The target was an L7Ae family ribosomal protein from Bacillota: MLQSLKEANKVVGTKQVKRAIMHDEAKQLLIAKDAEPRIVHELVALCDERLIEVVYMDTMKELGKACGIEVSAASAAILK

The starting binder was a nanobody, numbered sequentially along its chain: QVQLQESGGGLVQPGGSLRLSCAASGFDGDIFYDSWVRQAPGEGREWVSSIYPSTGKTYYADSVKGRFTIARDNVKNTLYLLMDSLKSDDTAVYYCARIDITKPGISWGQGTQVTVSS

Backbone model:
Amino acid sequence: MLQSLKEANKVVGTKQVKRAIMHDEAKQLLIAKDAEPRIVHELVALCDERLIEVVYMDTMKELGKACGIEVSAASAAILK
Amino acid sequence: QVQLQESGGGLVQPGGSLRLSCAASGFDGDIFYDSWVRQAPGEGREWVSSIYPSTGKTYYADSVKGRFTIARDNVKNTLYLLMDSLKSDDTAVYYCARIDITKPGISWGQGTQVTVSS
């Protein structure tokens, strides 16, 4: 899963991730455990309603690195 | 499967106080957050507060900071929300919610009604 993330069809960042979930474009959420709890709760609740799989990453730095970007990321979504 | 049950809601005048409780029973996995979430009539769910069970660190929505206190009794597996200086805008059904990273989704209680009216 993590090894293929750099090559995956994805969006990164909370605004883009939320949009993808709301538009039924996301098949998986990746979310950092150290992201702001309001964001974590909001996105996980949306995914729960839509039966989208959630994968937790330990940190925003780890998630950013896994996505192949130079900055931390609170969330990413793998697209359908 | 964990079961969550809220209690302590009721009718209170503006400026009043309430303490909500959420008792958890059943199997608990690896709990990430315990949270309070509220829903006013005709509106979406609004996150209110969270607590990290491992560290006790707490977080609050701006709308409730300084008025509400979240606490958890780890021995009783019970989550609390102490609400002071209540306003009419706090009127809502209050749900406790648990994110357990070993399980899909969110575990929700059934809710307890809080009504702030003069």

All structures and binding effects were computational predictions, and none was measured experimentally.

## Variant 1

Replacing binder glycine 29 with phenylalanine, tyrosine 52 with leucine, proline 53 with serine and isoleucine 99 with valine was predicted to be unfavorable for binding. In the starting design, Tyr52 in CDR2 hydrogen-bonded to the target's Lys33 backbone, and Ile99 in CDR3 lay against target His41, Val44 and Tyr56. A leucine side chain cannot form that bond, but the variant could not be placed reliably, leaving the cause unresolved.

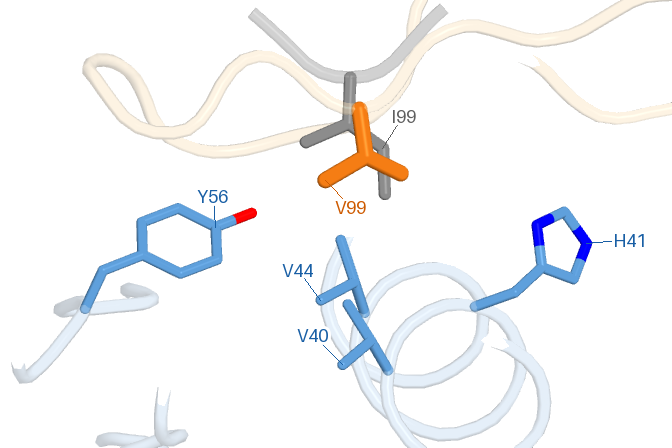
Isoleucine 99 to valine, with the old side chain gray, the new one orange, and target Val40, His41, Val44 and Tyr56 blue. Each close-up shows one of several predicted models, with close polar atoms joined by dashes; some don't hold up in repeat predictions, and the text doesn't count them.

## Variant 2

Tyrosine 33 to phenylalanine, in CDR1, improved predicted affinity, and this variant became the incumbent. Both rings rested on target Pro37 and Val40, so the contacts did not explain the gain. This nonpolar patch may suit a ring without a hydroxyl, which is costly to withdraw from water.

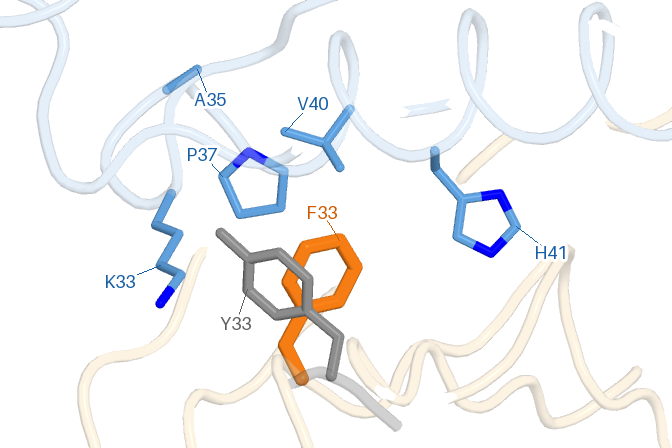
Tyrosine 33 to phenylalanine, near target Pro37 and Val40.

## Variant 3

Alanine 97 to leucine with isoleucine 99 to methionine weakened the modelled interaction. Leu97, like alanine, only grazed target His41, while Met99 kept target Val44 but exchanged His41 for Tyr56. Binder Phe33 also lost target Pro37, and binder Ile106 lost His41, suggesting that the longer CDR3 side chains disturbed neighboring packing.

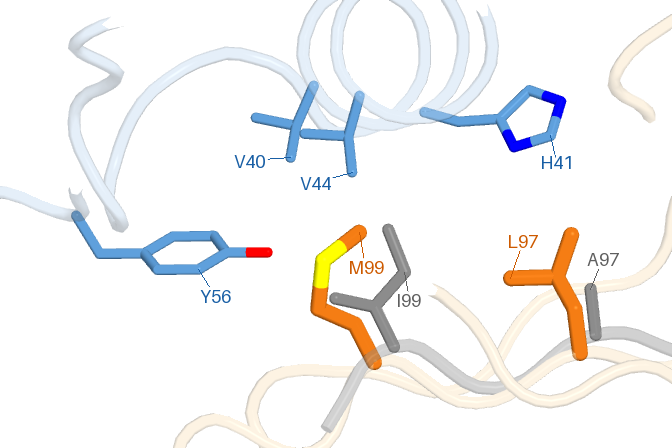
Alanine 97 to leucine and isoleucine 99 to methionine, near target His41, Val44 and Tyr56.

## Variant 4

With tyrosine 52 to arginine and isoleucine 101 to leucine, predicted binding improved, and both were carried forward. Position 52 traded packing against target Pro37 for a hydrogen bond to the Lys33 backbone, a role suited to arginine's long reach. Leu101 kept target Tyr56 and added Lys33, while binder Ser35 gained packing and a hydrogen bond with target His41. Neither replacement could be credited alone.

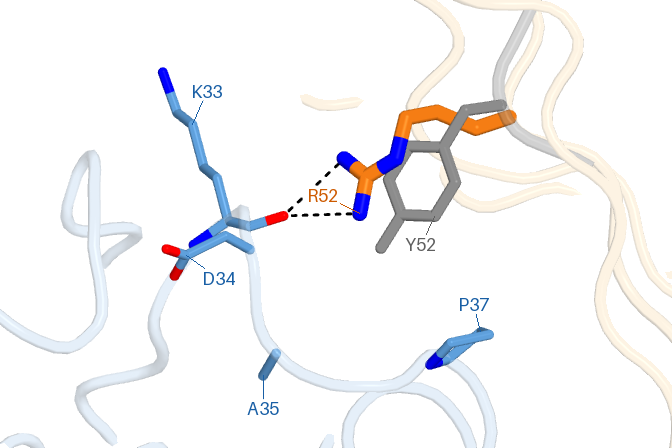
Tyrosine 52 to arginine, near target Lys33, Asp34, Ala35 and Pro37.

## Variant 5

Aspartate 30 to glycine with threonine 102 to aspartate was computed to be unfavorable for binding. Neither position held a stable target contact before or after. Binder Arg52 gained a hydrogen bond to the target's Ala35 backbone, but framework Trp47 lost target Pro37. The effect was presumably indirect, perhaps through loop shape.

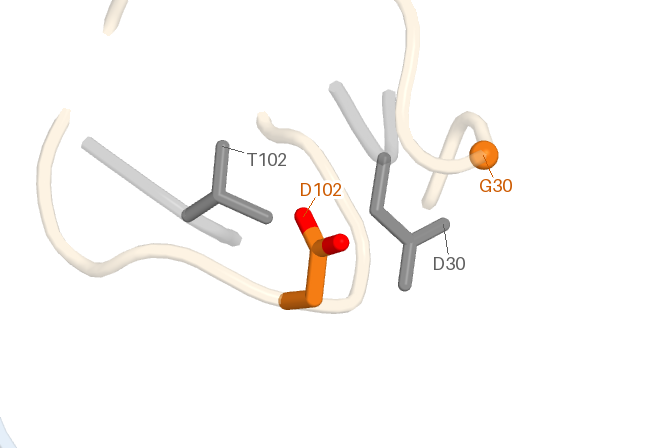
Aspartate 30 to glycine and threonine 102 to aspartate, with no target residue close enough to draw.

## Variant 6

Phenylalanine 33 to tyrosine, arginine 52 to tyrosine, isoleucine 99 to threonine and glycine 105 to tyrosine together lowered predicted affinity. Tyr33 added hydrogen bonds to the target backbone at Pro37 and His41, but Tyr52 lacked the bond to target Lys33, and Thr99 and Tyr105 only brushed the target helix. The binder shifted, and its Phe32 lost target Lys33, Val40 and Tyr56. The new bonds apparently did not offset these losses.

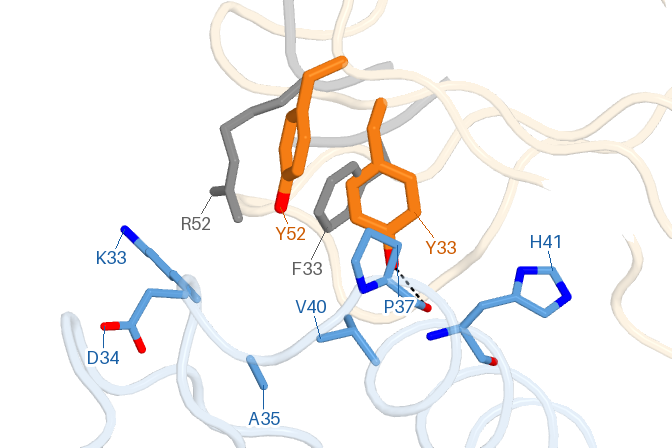
Phenylalanine 33 to tyrosine and arginine 52 to tyrosine, near target Lys33, Pro37 and His41.

## Variant 7

Phenylalanine 32 to tyrosine with isoleucine 99 to valine greatly weakened the modelled interaction. Tyr32 preserved the ring's packing and added hydrogen bonds to the target backbone at Ala32 and Lys33. The shorter Val99 contacted target Tyr56 instead of His41, a plausible source of the loss, although the two replacements were not separated.

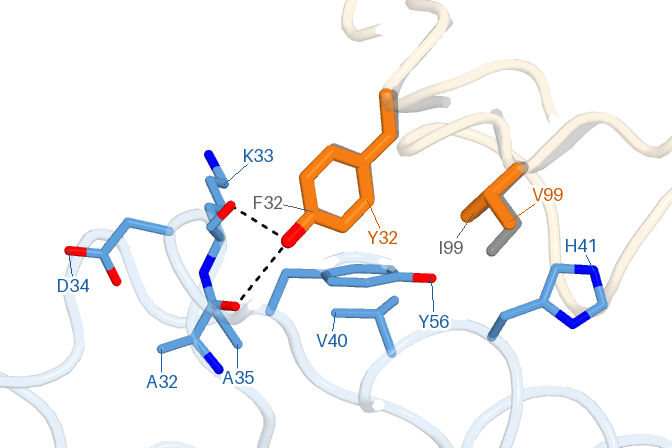
Phenylalanine 32 to tyrosine and isoleucine 99 to valine, near target Ala32, Lys33, His41 and Tyr56.

## Variant 8

With phenylalanine 33 to tyrosine, arginine 52 to leucine, isoleucine 99 to valine and threonine 102 to valine, predicted binding worsened sharply. Tyr33 and Val99 kept their predecessors' contacts, and Val102 skimmed target Tyr56. Leu52, however, lost the bond to target Lys33, and binder Phe32 lost its packing. New contacts elsewhere, including binder Pro104 against target Val54, evidently did not compensate.

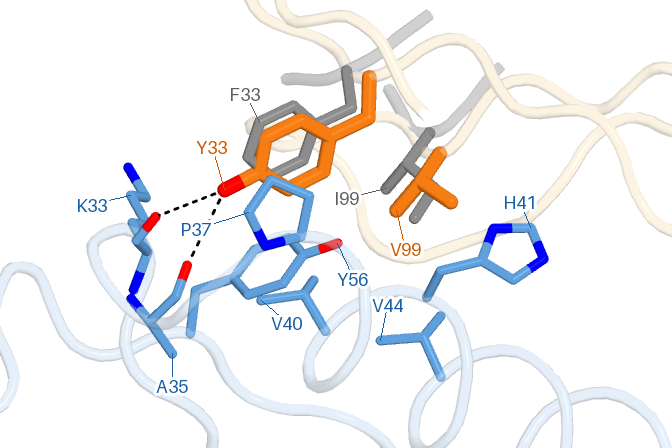
Phenylalanine 33 to tyrosine and isoleucine 99 to valine, near target Pro37, Val40 and His41.

## Variant 9

Changing phenylalanine 32, serine 35 and tyrosine 59 to glycine, along with glycine 105 to valine, was predicted to be highly unfavorable for binding. The three removed side chains had covered target Lys33, Pro37, Val40, His41 and Tyr56. No dependable binding geometry emerged, consistent with losing that much contact surface and making the binder's backbone more flexible.

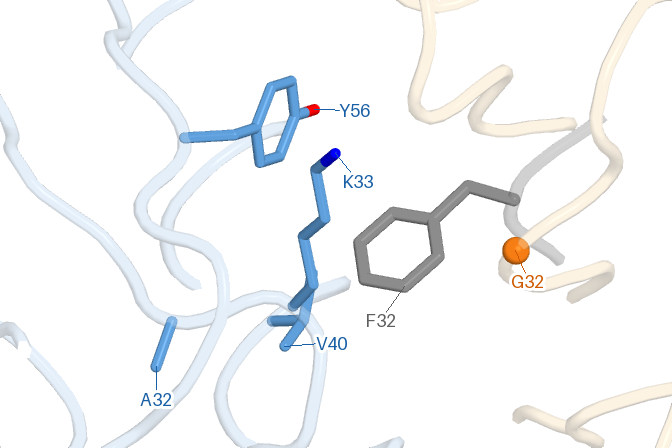
Phenylalanine 32 to glycine, near target Lys33, Val40 and Tyr56.

## Variant 10

Phenylalanine 32 to tyrosine with arginine 52 to lysine reduced predicted affinity. Tyr32 retained the ring's packing and added a hydrogen bond to the target's Lys33 backbone, which Lys52 bonded as arginine had. These contacts did not account for the decline, though lysine lacks arginine's broad, planar hydrogen-bonding group.

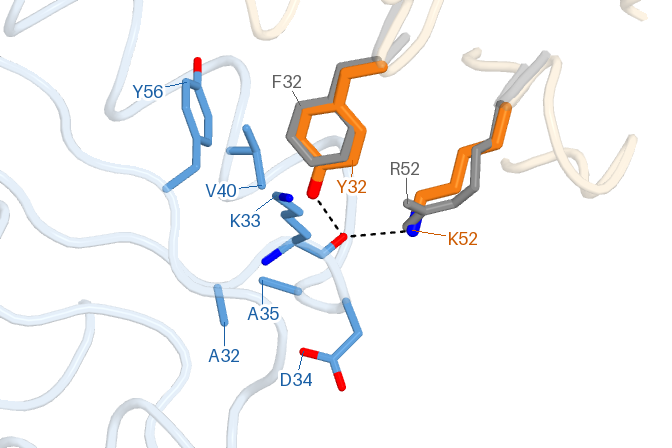
Phenylalanine 32 to tyrosine and arginine 52 to lysine, near target Lys33, Asp34 and Tyr56.

## Variant 11

Phenylalanine 32 to alanine, arginine 52 to lysine, leucine 101 to aspartate and isoleucine 106 to tyrosine severely weakened the modelled interaction. Positions 32 and 52 disengaged, and Tyr106 lost target Val44 and a backbone hydrogen bond to Asp48. Asp101 formed a salt bridge with target Lys33 in place of leucine's packing, but one charge pair seemingly could not replace so much nonpolar contact.

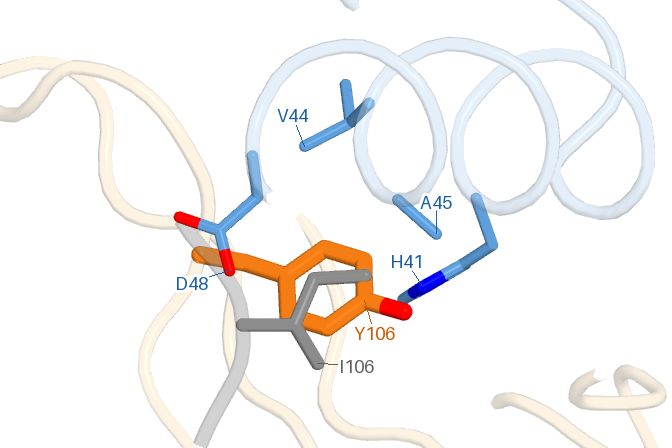
Isoleucine 106 to tyrosine, near target His41, Val44, Ala45 and Asp48.

## Variant 12

With serine 35 to glutamate and isoleucine 106 to tyrosine, predicted binding was much worse. Ser35 had hydrogen-bonded to target His41, and Ile106 had lain along His41, Val44 and Ala45. Two larger side chains may have crowded this helix, but the complex was too uncertain to show it.

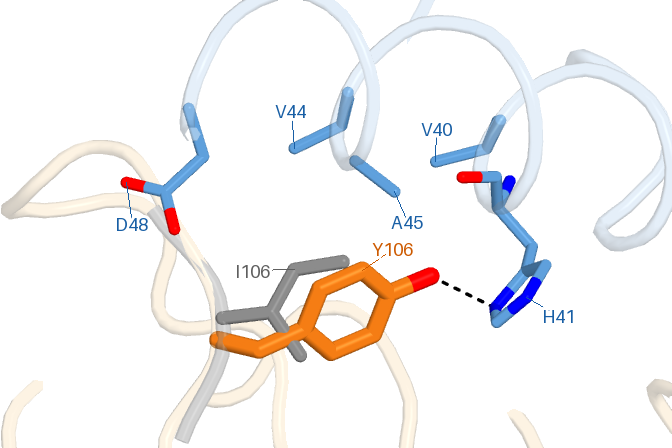
Isoleucine 106 to tyrosine, near target Val40, His41, Val44 and Ala45.

## Variant 13

Isoleucine 31 to leucine, phenylalanine 32 to tyrosine, proline 53 to alanine and threonine 102 to aspartate were jointly favorable for predicted binding, giving a new incumbent. Of these, only Tyr32 contacted the target, adding a hydrogen bond to its Lys33 backbone. Binder Arg52 gained target Asp34 and the Ala35 backbone, and binder Tyr59 reached target Glu36. Removing the proline may have let CDR2 settle. Tyr32 and Asp102 had both appeared in losing variants, so the gain could be assigned only to the combination.

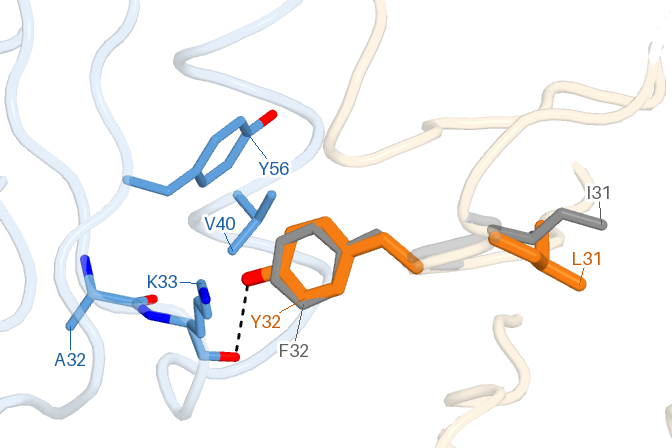
Isoleucine 31 to leucine and phenylalanine 32 to tyrosine, with target Lys33, Val40 and Tyr56.

## Variant 14

Serine 35 to threonine with arginine 52 to glycine greatly reduced predicted affinity. Thr35 still met target His41, whereas Gly52 gave up arginine's contacts with target Lys33, Asp34 and Ala35. Binder Tyr32 also lost target Lys33 and Val40, suggesting that Arg52 had helped hold CDR1 against the target.

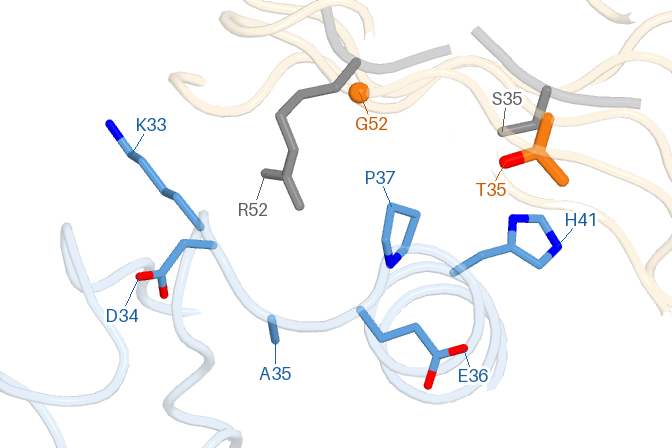
Serine 35 to threonine and arginine 52 to glycine, near target Lys33, Asp34, Ala35 and His41.

## Variant 15

Serine 35 to methionine weakened the modelled interaction. Both side chains touched target His41, but the surrounding contacts changed. Binder Phe33 and Ser50 gained His41, while binder Trp47 and Ser50 lost target Pro37, and binder Tyr59 lost target Glu36. The added bulk probably pushed these neighbors away from the start of the helix.

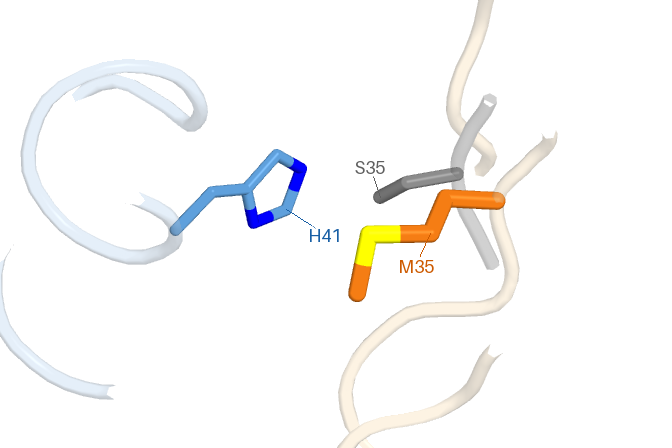
Serine 35 to methionine, beside target His41.

## Variant 16

With glycine 105 to tyrosine, in CDR3, predicted binding worsened. Glycine had made only marginal contact with target Val44 and Asp48, whereas tyrosine packed against Asp48. The added contact did not explain the loss; the loop may have needed glycine's backbone freedom.

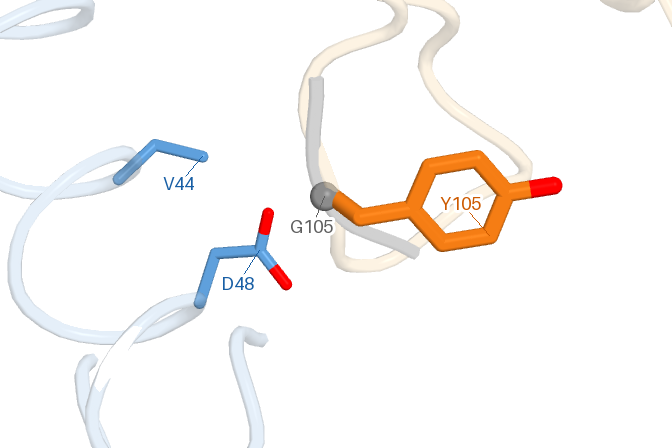
Glycine 105 to tyrosine, near target Val44 and Asp48.

## Variant 17

Phenylalanine 33 to tyrosine was predicted to be strongly unfavorable for binding. The ring kept target Pro37 but lost Val40, and neighboring binder Tyr32 lost target Lys33 and Val40. As in variant 2, the comparison isolated one hydroxyl, which appeared poorly suited to this nonpolar patch.

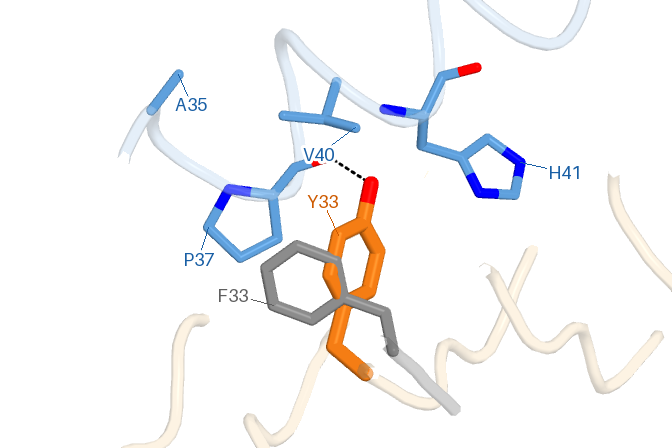
Phenylalanine 33 to tyrosine, near target Pro37, Val40 and His41.

## Final design and target preferences

The best design was variant 13, which included the replacements from variants 2 and 4: QVQLQESGGGLVQPGGSLRLSCAASGFDGDLYFDSWVRQAPGEGREWVSSIRASTGKTYYADSVKGRFTIARDNVKNTLYLLMDSLKSDDTAVYYCARIDLDKPGISWGQGTQVTVSS

Its predicted binding was far better than that of the starting design, and its interface was modelled with moderate confidence.

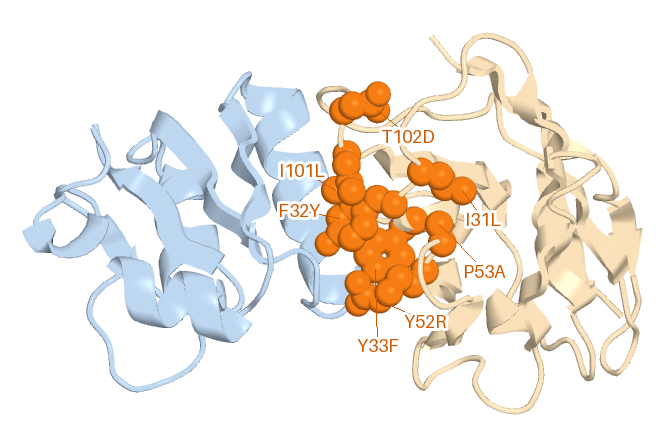
The final complex, with the target pale blue, the binder pale orange, and side chains that differ from the start as orange spheres.

The predictions favored hydrogen bonds to the backbone of the target's Lys33 to Ala35 loop, combined with nonpolar packing along the adjacent helix. On the binder, this meant arginine at 52, an aromatic ring at 32 against target Lys33, Val40 and Tyr56, and phenylalanine at 33 over target Pro37 and Val40. Binder Trp47, Ser50 and Tyr59 surrounded target Pro37, and a small serine at 35 suited target His41. In CDR3, aliphatic Ile99 and Ile106 covered target His41 and Val44, while Leu101 spanned target Lys33 and Tyr56.

Single replacements argued against tyrosine at binder positions 33 and 105 and methionine at 35. Every variant that replaced Arg52, Ile99 or Ile106, or removed the ring at 32, also fared worse, though always alongside other changes. Extra hydrogen bonds or a salt bridge were not favored when established packing was lost with them.